# Substitutions in a minibinder against Spx

The target was the regulatory protein Spx from Rhodobacterales.

Target sequence: MNHVYGIPNCTTVRKARKFMEAEGHEHAFTAFAKADDLPTLIRGWVERAGLETVLNARSATFQALDDVDKERAVADSAHAIALMSADPRLIKRPVLDTGAAVLTGFDEAAWRATL

Starting binder sequence: GEEEKKRNYEKIYEEIKKMIVEEKKIKSNQEAYKALYRLAKKYGVAKEIVKLYDEIMKRLKEILKKQ

Predicted complex (target, then binder):
């Protein structure tokens, strides 16, 4: 039921998964790069939790985009979803999907309150 | 115009198909999304990236499955 997505060798993702195991929360894990239909997953997360929750706009990857892409990504969620599908580093990681909620980034207090 | 955009879409599709089938450089959906974005910028159709995903990725996913 709990599903964690991210980049497998990312330190924060590994910390989040270890936290879930230590707290007794079983989960599935899917790397963004291995997702069968990443755009559909991202669209669902954006609809449920908002673009600001999903888009990693403060990342170096985002700041390296040209100005047009940066402007359109924050103004148009469909464009942002396309960019995140092309480069999953633009997605805040990890993503926790409990079925009822979507959280992004690892915040121990927030995850404990939600799980 | 519309006809030029359609020709560019088909050129983009054929280039990525070649990378998948002949060159074996693209082996996953994520790599295809990355290539599609890069080529959309190259052909001046990046504004249409959402439409490109809708029209082209279904075809590319089928090709990738068969590899």
């Amino acid at each position: 039921m709990n599903h964690v997505y991210g980049i497998p060798n990312c330190t924060t993702v590994r910390k989040a998964r270890k936290f879930m195991e230590a707290e007794g929360h079983e989960h599935a894990f899917t790397a963004f790069a291995k997702a069968d239909d990443l755009p559909t997953l991202i669209r669902g997360w954006v609809e449920r939790a908002g673009l600001e929750t999903v888009l990693n706009a403060r990342s170096a990857t985002f700041q390296a985009l040209d100005d047009v892409d940066k402007e359109r990504a924050v103004a148009d969620s469909a464009h942002a979803i396309a960019l995140m599908s092309a480069d999953p580093r633009l997605i805040k990681r990890p993503v926790l999907d409990t079925g009822a909620a979507v959280l992004t980034g690892f915040d121990e207090a927030a995850w404990r309150a939600t799980l | 115009g519309e006809e030029e955009k359609k020709r560019n879409y088909e050129k983009i599709y054929e280039e990525i198909k070649k990378m998948i089938v002949e060159e074996k450089k693209i082996k996953s959906n994520q790599e295809a999304y990355k290539a599609l974005y890069r080529l959309a910028k190259k052909y001046g159709v990046a504004k249409e990236i959402v439409k490109l995903y809708d029209e082209i990725m279904k075809r590319l996913k089928e090709i990738l499955k068969k590899q």

All structures and outcomes below reflect how a predictive model judged the interface, and none was measured in a laboratory.

## K47D

The first candidate, K47D, was a better predicted binder than the start and became the working design. In the binder's loop, K47 had rested against target R72, whereas aspartate only grazed it. No salt bridge appeared, so the benefit may have come from replacing a positive charge near the arginine with a negative one.

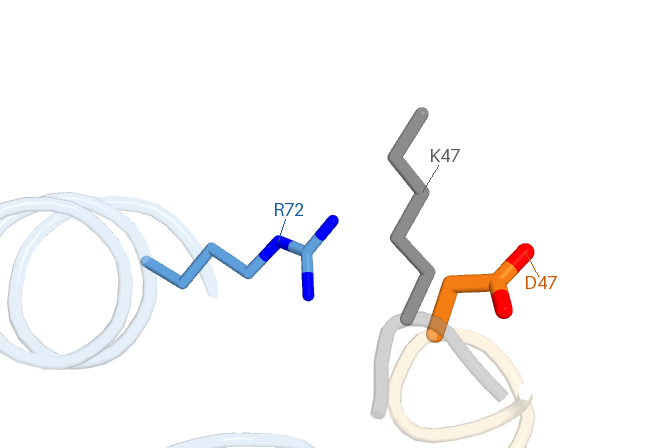
K47D beside target R72, with the old side chain in gray, the new one in orange and the target in blue. Dashes in these pictures mark polar contacts in a single prediction; the description keeps to bonds found in a majority of the models.

## Y33V+Y37Q

Predicted affinity fell steeply with Y33V+Y37Q. On binder helix 2, Y33 had covered target P39 and S85, while Y37 had hydrogen-bonded to target D69 and H79 and lain against L83 and A86. The model could not place the candidate reliably. Lost aromatic surface was a plausible cause, although the substitutions could not be judged separately.

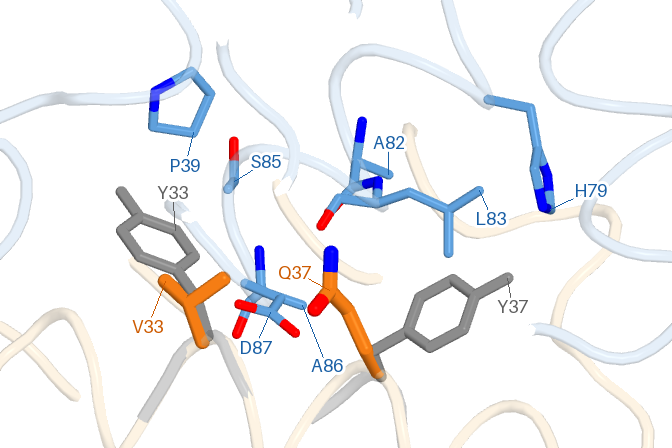
Y33V+Y37Q laid onto the working design's pose, near target P39, H79, L83, S85 and A86.

## V50F

V50F made the binder much less likely to bind, by the model. The loop valine had touched target A78, and phenylalanine also reached R43 and I81. Binder Q30 gained a hydrogen bond to the backbone of target S85, but binder Y33 lost its packing there, suggesting that the bulky ring disturbed the fit elsewhere.

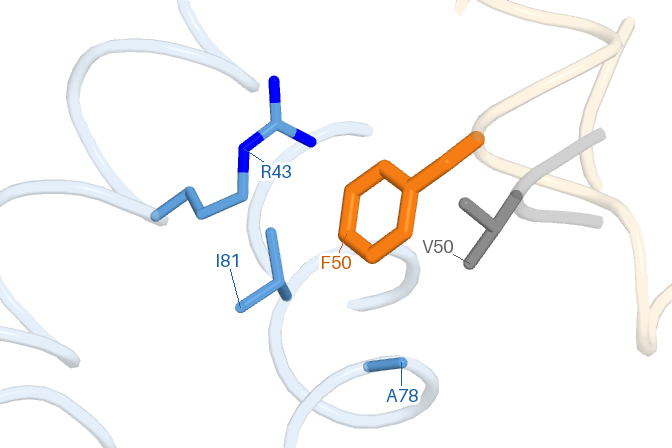
V50F with target R43, A78 and I81.

## I49H

The I49H candidate was a far poorer predicted binder. The loop isoleucine had sat against target A82, and with histidine no dependable binding arrangement emerged. The alanine's methyl group probably suited an aliphatic partner better than a polar ring.

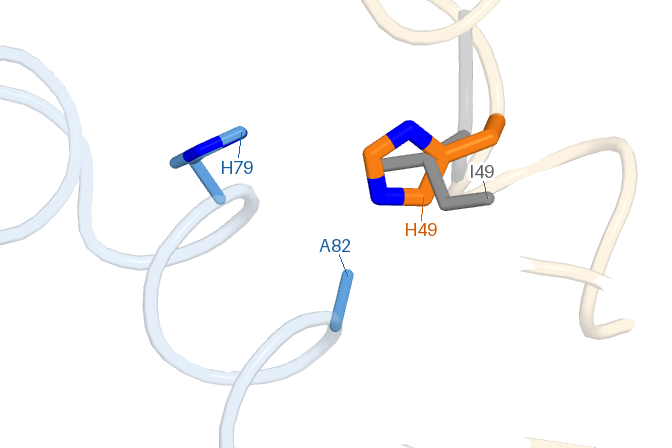
I49H beside target H79 and A82.

## Y33R

With Y33R, predicted affinity was much lower. The tyrosine had packed against target P39 and S85, and replacing it was enough to leave the binder's placement uncertain. Aromatic rings often stack well on proline, a fit that a flexible, charged arginine may have been unable to reproduce.

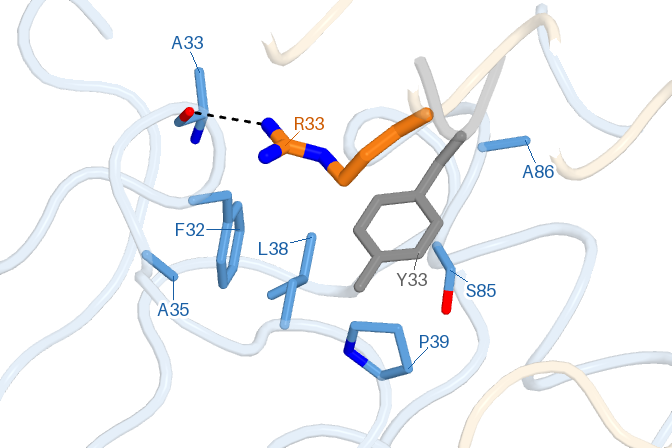
Y33R among target residues including L38, P39, S85 and A86.

## Y37L+Y53F

Y37L+Y53F lowered predicted affinity. Leucine at binder position 37 kept target L83 but gave up D69, H79 and A86, although binder Y33 now reached A86. On binder helix 3, F53 preserved the packing against target P39, A82 and S85 but lacked the hydroxyl that had bonded to the A82 backbone. Either loss could have been responsible.

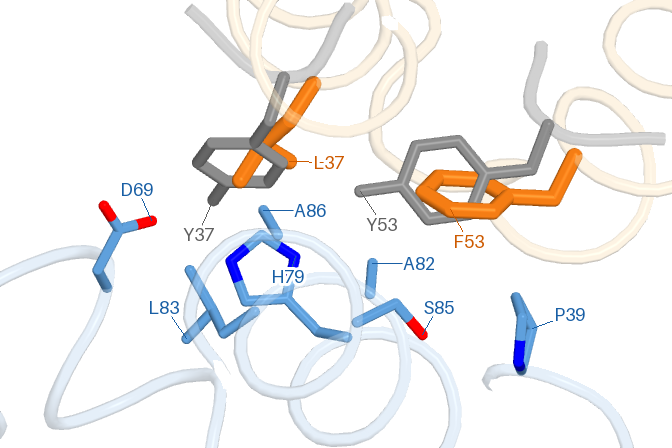
Y37L+Y53F with target P39, D69, H79, A82, L83, S85 and A86.

## D47V

D47V gave a poorer predicted binder, so the aspartate stayed. Both side chains made only glancing contact with target R72, and packing therefore did not explain the difference. Aspartate's advantage over both lysine and valine was consistent with a longer-range attraction to the arginine.

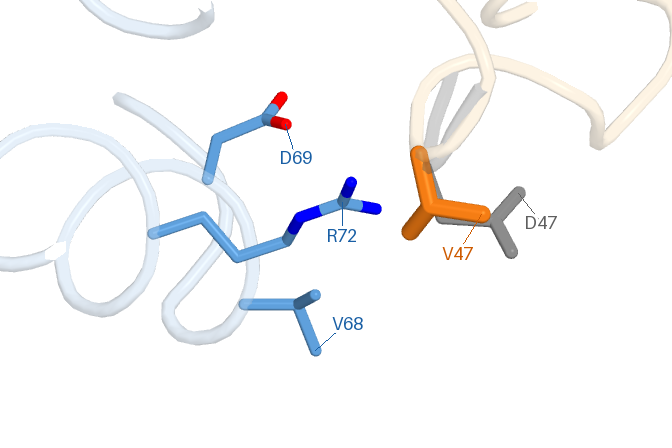
D47V near target V68, D69 and R72, with the old binder laid onto the new pose.

## V50K

Predicted affinity dropped sharply with V50K. Valine had offered target A78 a compact, nonpolar neighbor, and the lysine candidate had no convincing bound structure. Its charge may have been unwelcome, but the earlier phenylalanine result suggested that size also mattered.

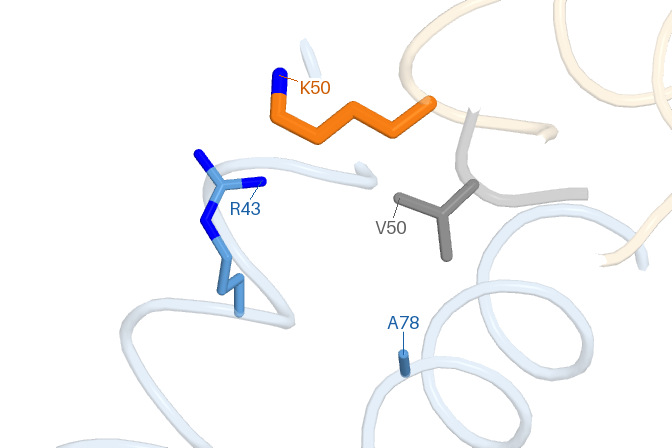
V50K with target R43 and A78.

## Y37F

Y37F left predicted affinity essentially unchanged, and the working design kept its tyrosine. Phenylalanine lost the hydrogen bonds to target D69 and H79 but still packed against both, retained L83 and A86, and added A82. The ring thus appeared to matter more than its hydroxyl.

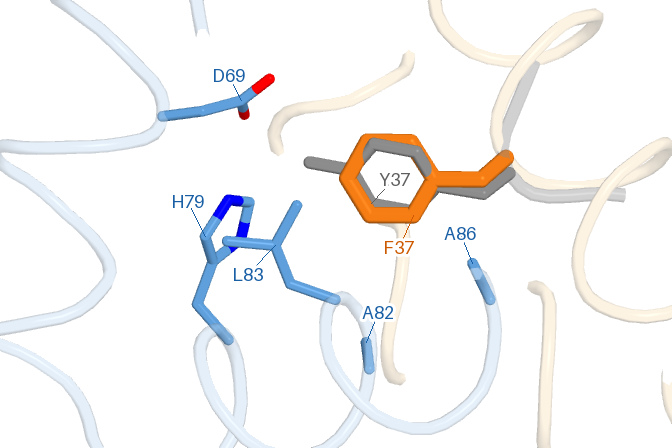
Y37F against target D69, H79, A82, L83 and A86.

## N29V+A46T

By the model, N29V+A46T was far less likely to bind. On binder helix 2, N29 had hydrogen-bonded to the backbone of target D36, while A46 in the loop had just brushed target R72 and H79. The candidate could not be positioned with confidence. Valine's side chain cannot form that bond, and threonine may have crowded the loop, but neither effect was isolated.

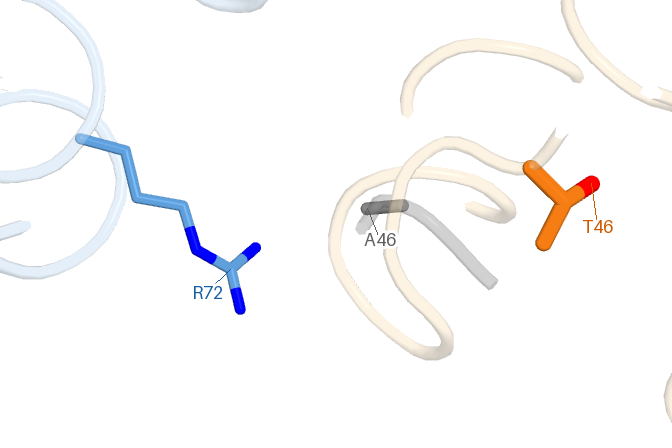
A46T near target R72, with the candidate laid onto the working design's pose.

## I49M+V50Y

The loop pair I49M+V50Y had much lower predicted affinity. Methionine maintained the isoleucine's contact with target A82, whereas tyrosine lost the valine's contact with A78 and found no lasting replacement. Binder Q30 gained a hydrogen bond to the target S85 backbone. The result fitted the poor showing of other large residues at position 50, though methionine may have contributed.

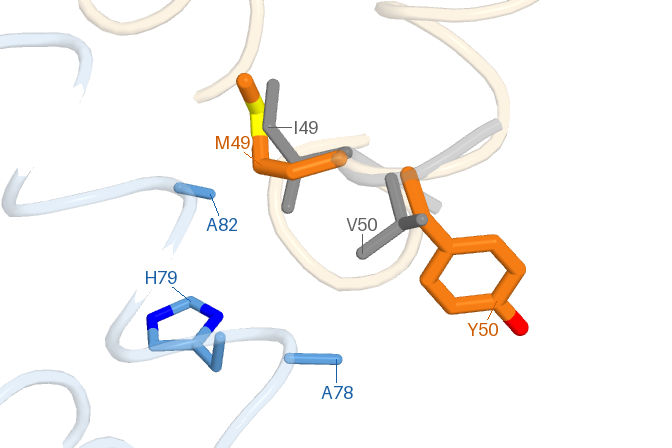
I49M+V50Y beside target A78, H79 and A82.

## Q30A+Y33E

Q30A+Y33E produced a far poorer predicted binder. Q30, on binder helix 2, had lain against target A33 and P88 and bonded to the A86 backbone, while binder Y33 had covered target P39 and S85. No trustworthy complex was obtained. As with valine and arginine, losing the ring at position 33 was a likely factor, possibly compounded by shortening Q30.

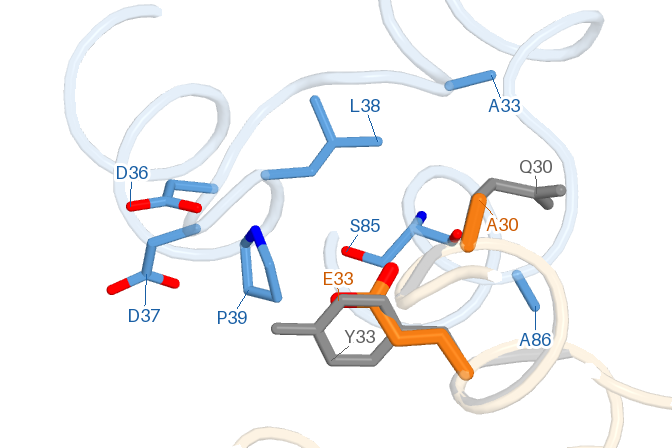
Q30A+Y33E laid onto the working design's pose, near target A33, P39, S85 and A86.

## I49S

A large fall in predicted affinity followed I49S. Without the isoleucine that had met target A82, the model was again unsure where the binder belonged. Serine and histidine differ greatly in size, so their similar outcomes pointed to a need for hydrophobic surface here.

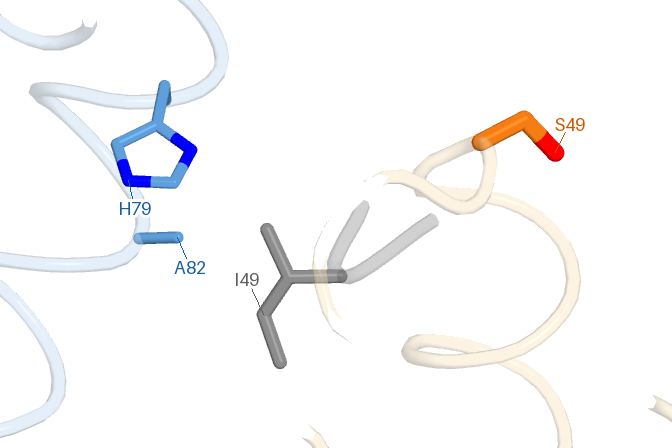
I49S laid onto the working design's pose, beside target H79 and A82.

## K34M

The model rated K34M much less likely to bind. Lysine on binder helix 2 had leaned on target A86, which methionine scarcely reached, and binder Y37 lost its hydrogen bond to target H79. These small changes did not readily explain so large an effect, especially as Y37F had shed the same bond without penalty.

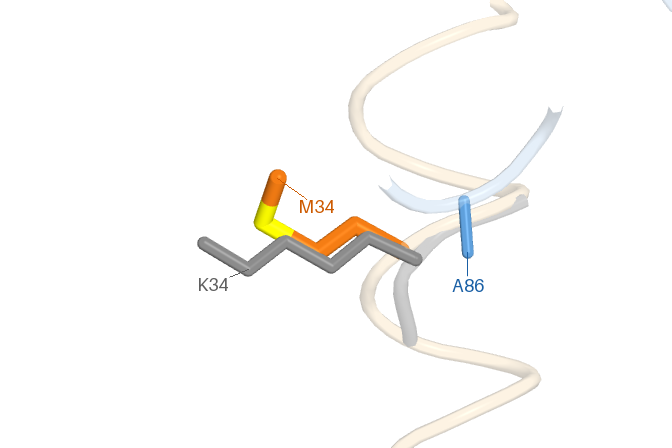
K34M next to target A86.

## Q30I+K61N

Predicted affinity was far lower for Q30I+K61N. Binder Q30 had contacted target A33, P88 and the A86 backbone, while K61 on helix 3 had formed a salt bridge with target D37 and a hydrogen bond to the D36 backbone. The candidate's bound position was unresolved. Isoleucine lacks glutamine's amide, and asparagine lacks lysine's charge and reach, so either could have been costly.

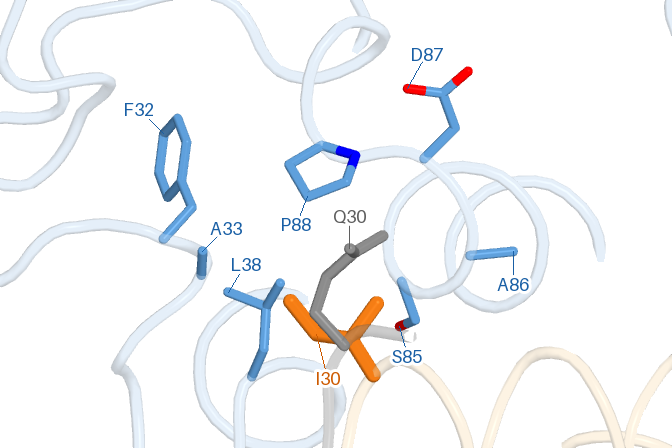
Q30I among target residues including A33, S85, A86 and P88.

## Y37F+L52E

Predicted affinity rose greatly with Y37F+L52E, and both substitutions joined K47D in the working design. Binder F37 packed against target D69, H79 and L83, without the tyrosine's hydrogen bonds or its A86 contact. Elsewhere, binder Y33 gained target A86, and binder I49 gained target A78 and H79. Binder V50 lost target A78, and binder Q30 lost target A33 and its bond to the A86 backbone.

Since Y37F alone had been neutral, the gain appeared to depend on L52E, by itself or together with F37. Yet neither leucine nor glutamate at this helix 3 position held any steady contact with the target. An indirect effect on how the neighboring loop settled was possible, but the contacts did not establish a cause.

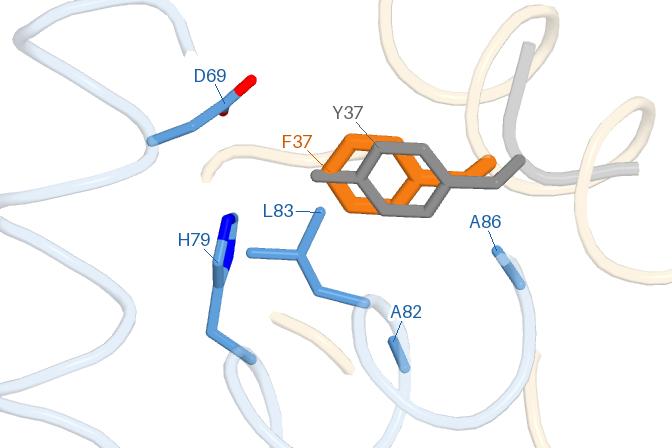
The Y37F substitution of this pair, with target D69, H79, A82, L83 and A86.

## A46E+V50F

Against the new working design, A46E+V50F was a much poorer predicted binder. Glutamate formed a salt bridge with target R72, which alanine had only skimmed, and phenylalanine reached target R43, A78 and I81, where valine now had no stable partner. However, the binder shifted. Its N29 engaged target D36 and its F37 met target P39, while its Q30 lost target P88 and its Y33 lost target S85 and A86. The larger loop residues seemed to gain local contacts at the expense of the overall fit.

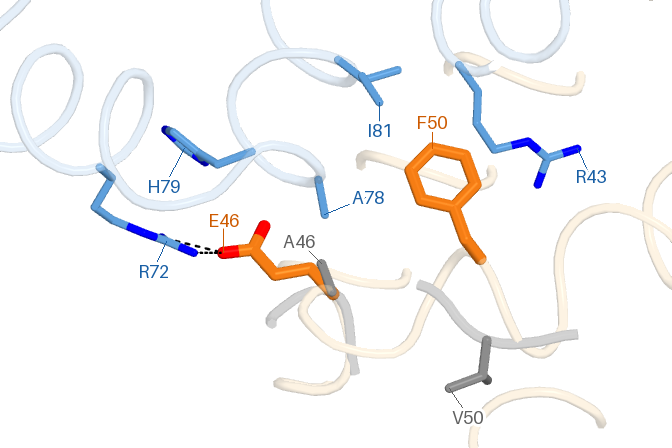
A46E+V50F near target R43, R72, A78, H79 and I81, with the old binder laid onto the new pose.

## K34A+F37Y

K34A+F37Y sharply reduced predicted affinity. Alanine, like the lysine before it, hardly touched target A86. The restored tyrosine hydrogen-bonded to target D69 and H79 and added packing on A82 and A86, while binder N29 and Q30 gained bonds to the target backbone. Meanwhile, binder Y33 lost target A86, and binder I49 lost target A78 and H79. That packing may have outweighed the added hydrogen bonds, although K34M suggested that removing the lysine could itself have been damaging.

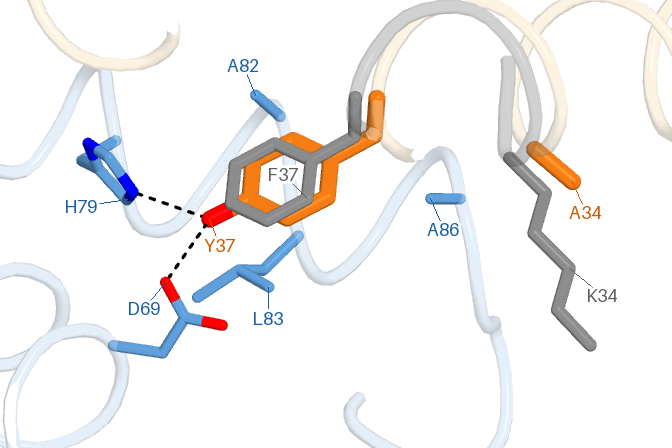
K34A+F37Y with target D69, H79, A82, L83 and A86.

## Y37F+K47D+L52E

The best design overall carried Y37F+K47D+L52E. It was a far better predicted binder than the start, and its interface was modelled with confidence.

Final sequence: GEEEKKRNYEKIYEEIKKMIVEEKKIKSNQEAYKALFRLAKKYGVADEIVKEYDEIMKRLKEILKKQ

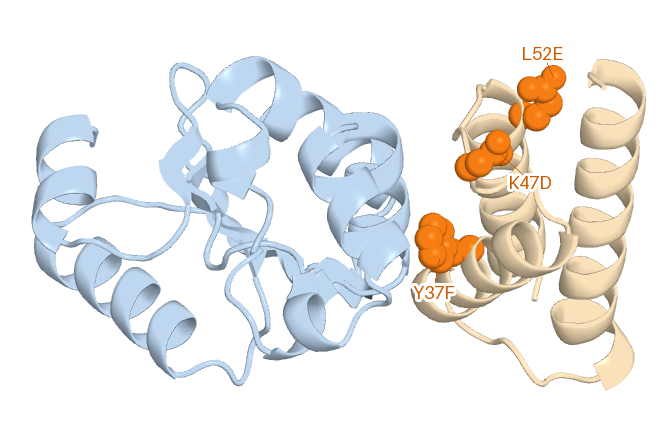
The final complex, with the target in pale blue, the binder in pale orange and the Y37F, K47D and L52E side chains as orange spheres.

The predictions favored a hydrophobic, largely aromatic center. Binder Y33 covered target P39, S85 and A86, and binder F37 lay against target D69, H79 and L83, where a ring sufficed without a hydroxyl. The binder's aliphatic I49 met target A78 and H79. Its Y53, M57 and Q30 completed the packing on target A82, P39 and P88, respectively, although none was varied alone.

Complementary charges surrounded this center: binder K41 paired with target D66 and D69, binder D54 with target R43, and binder K61 with target D37. The model also preferred aspartate at binder position 47, lysine at 34 and, alongside F37, glutamate at 52, despite their having little or no direct contact.

The predictions argued against removing the ring at binder position 33, placing polar residues at 49, or enlarging the valine at 50. Extra hydrogen bonds or a new salt bridge did not make a better predicted binder when they came with a loss of central packing.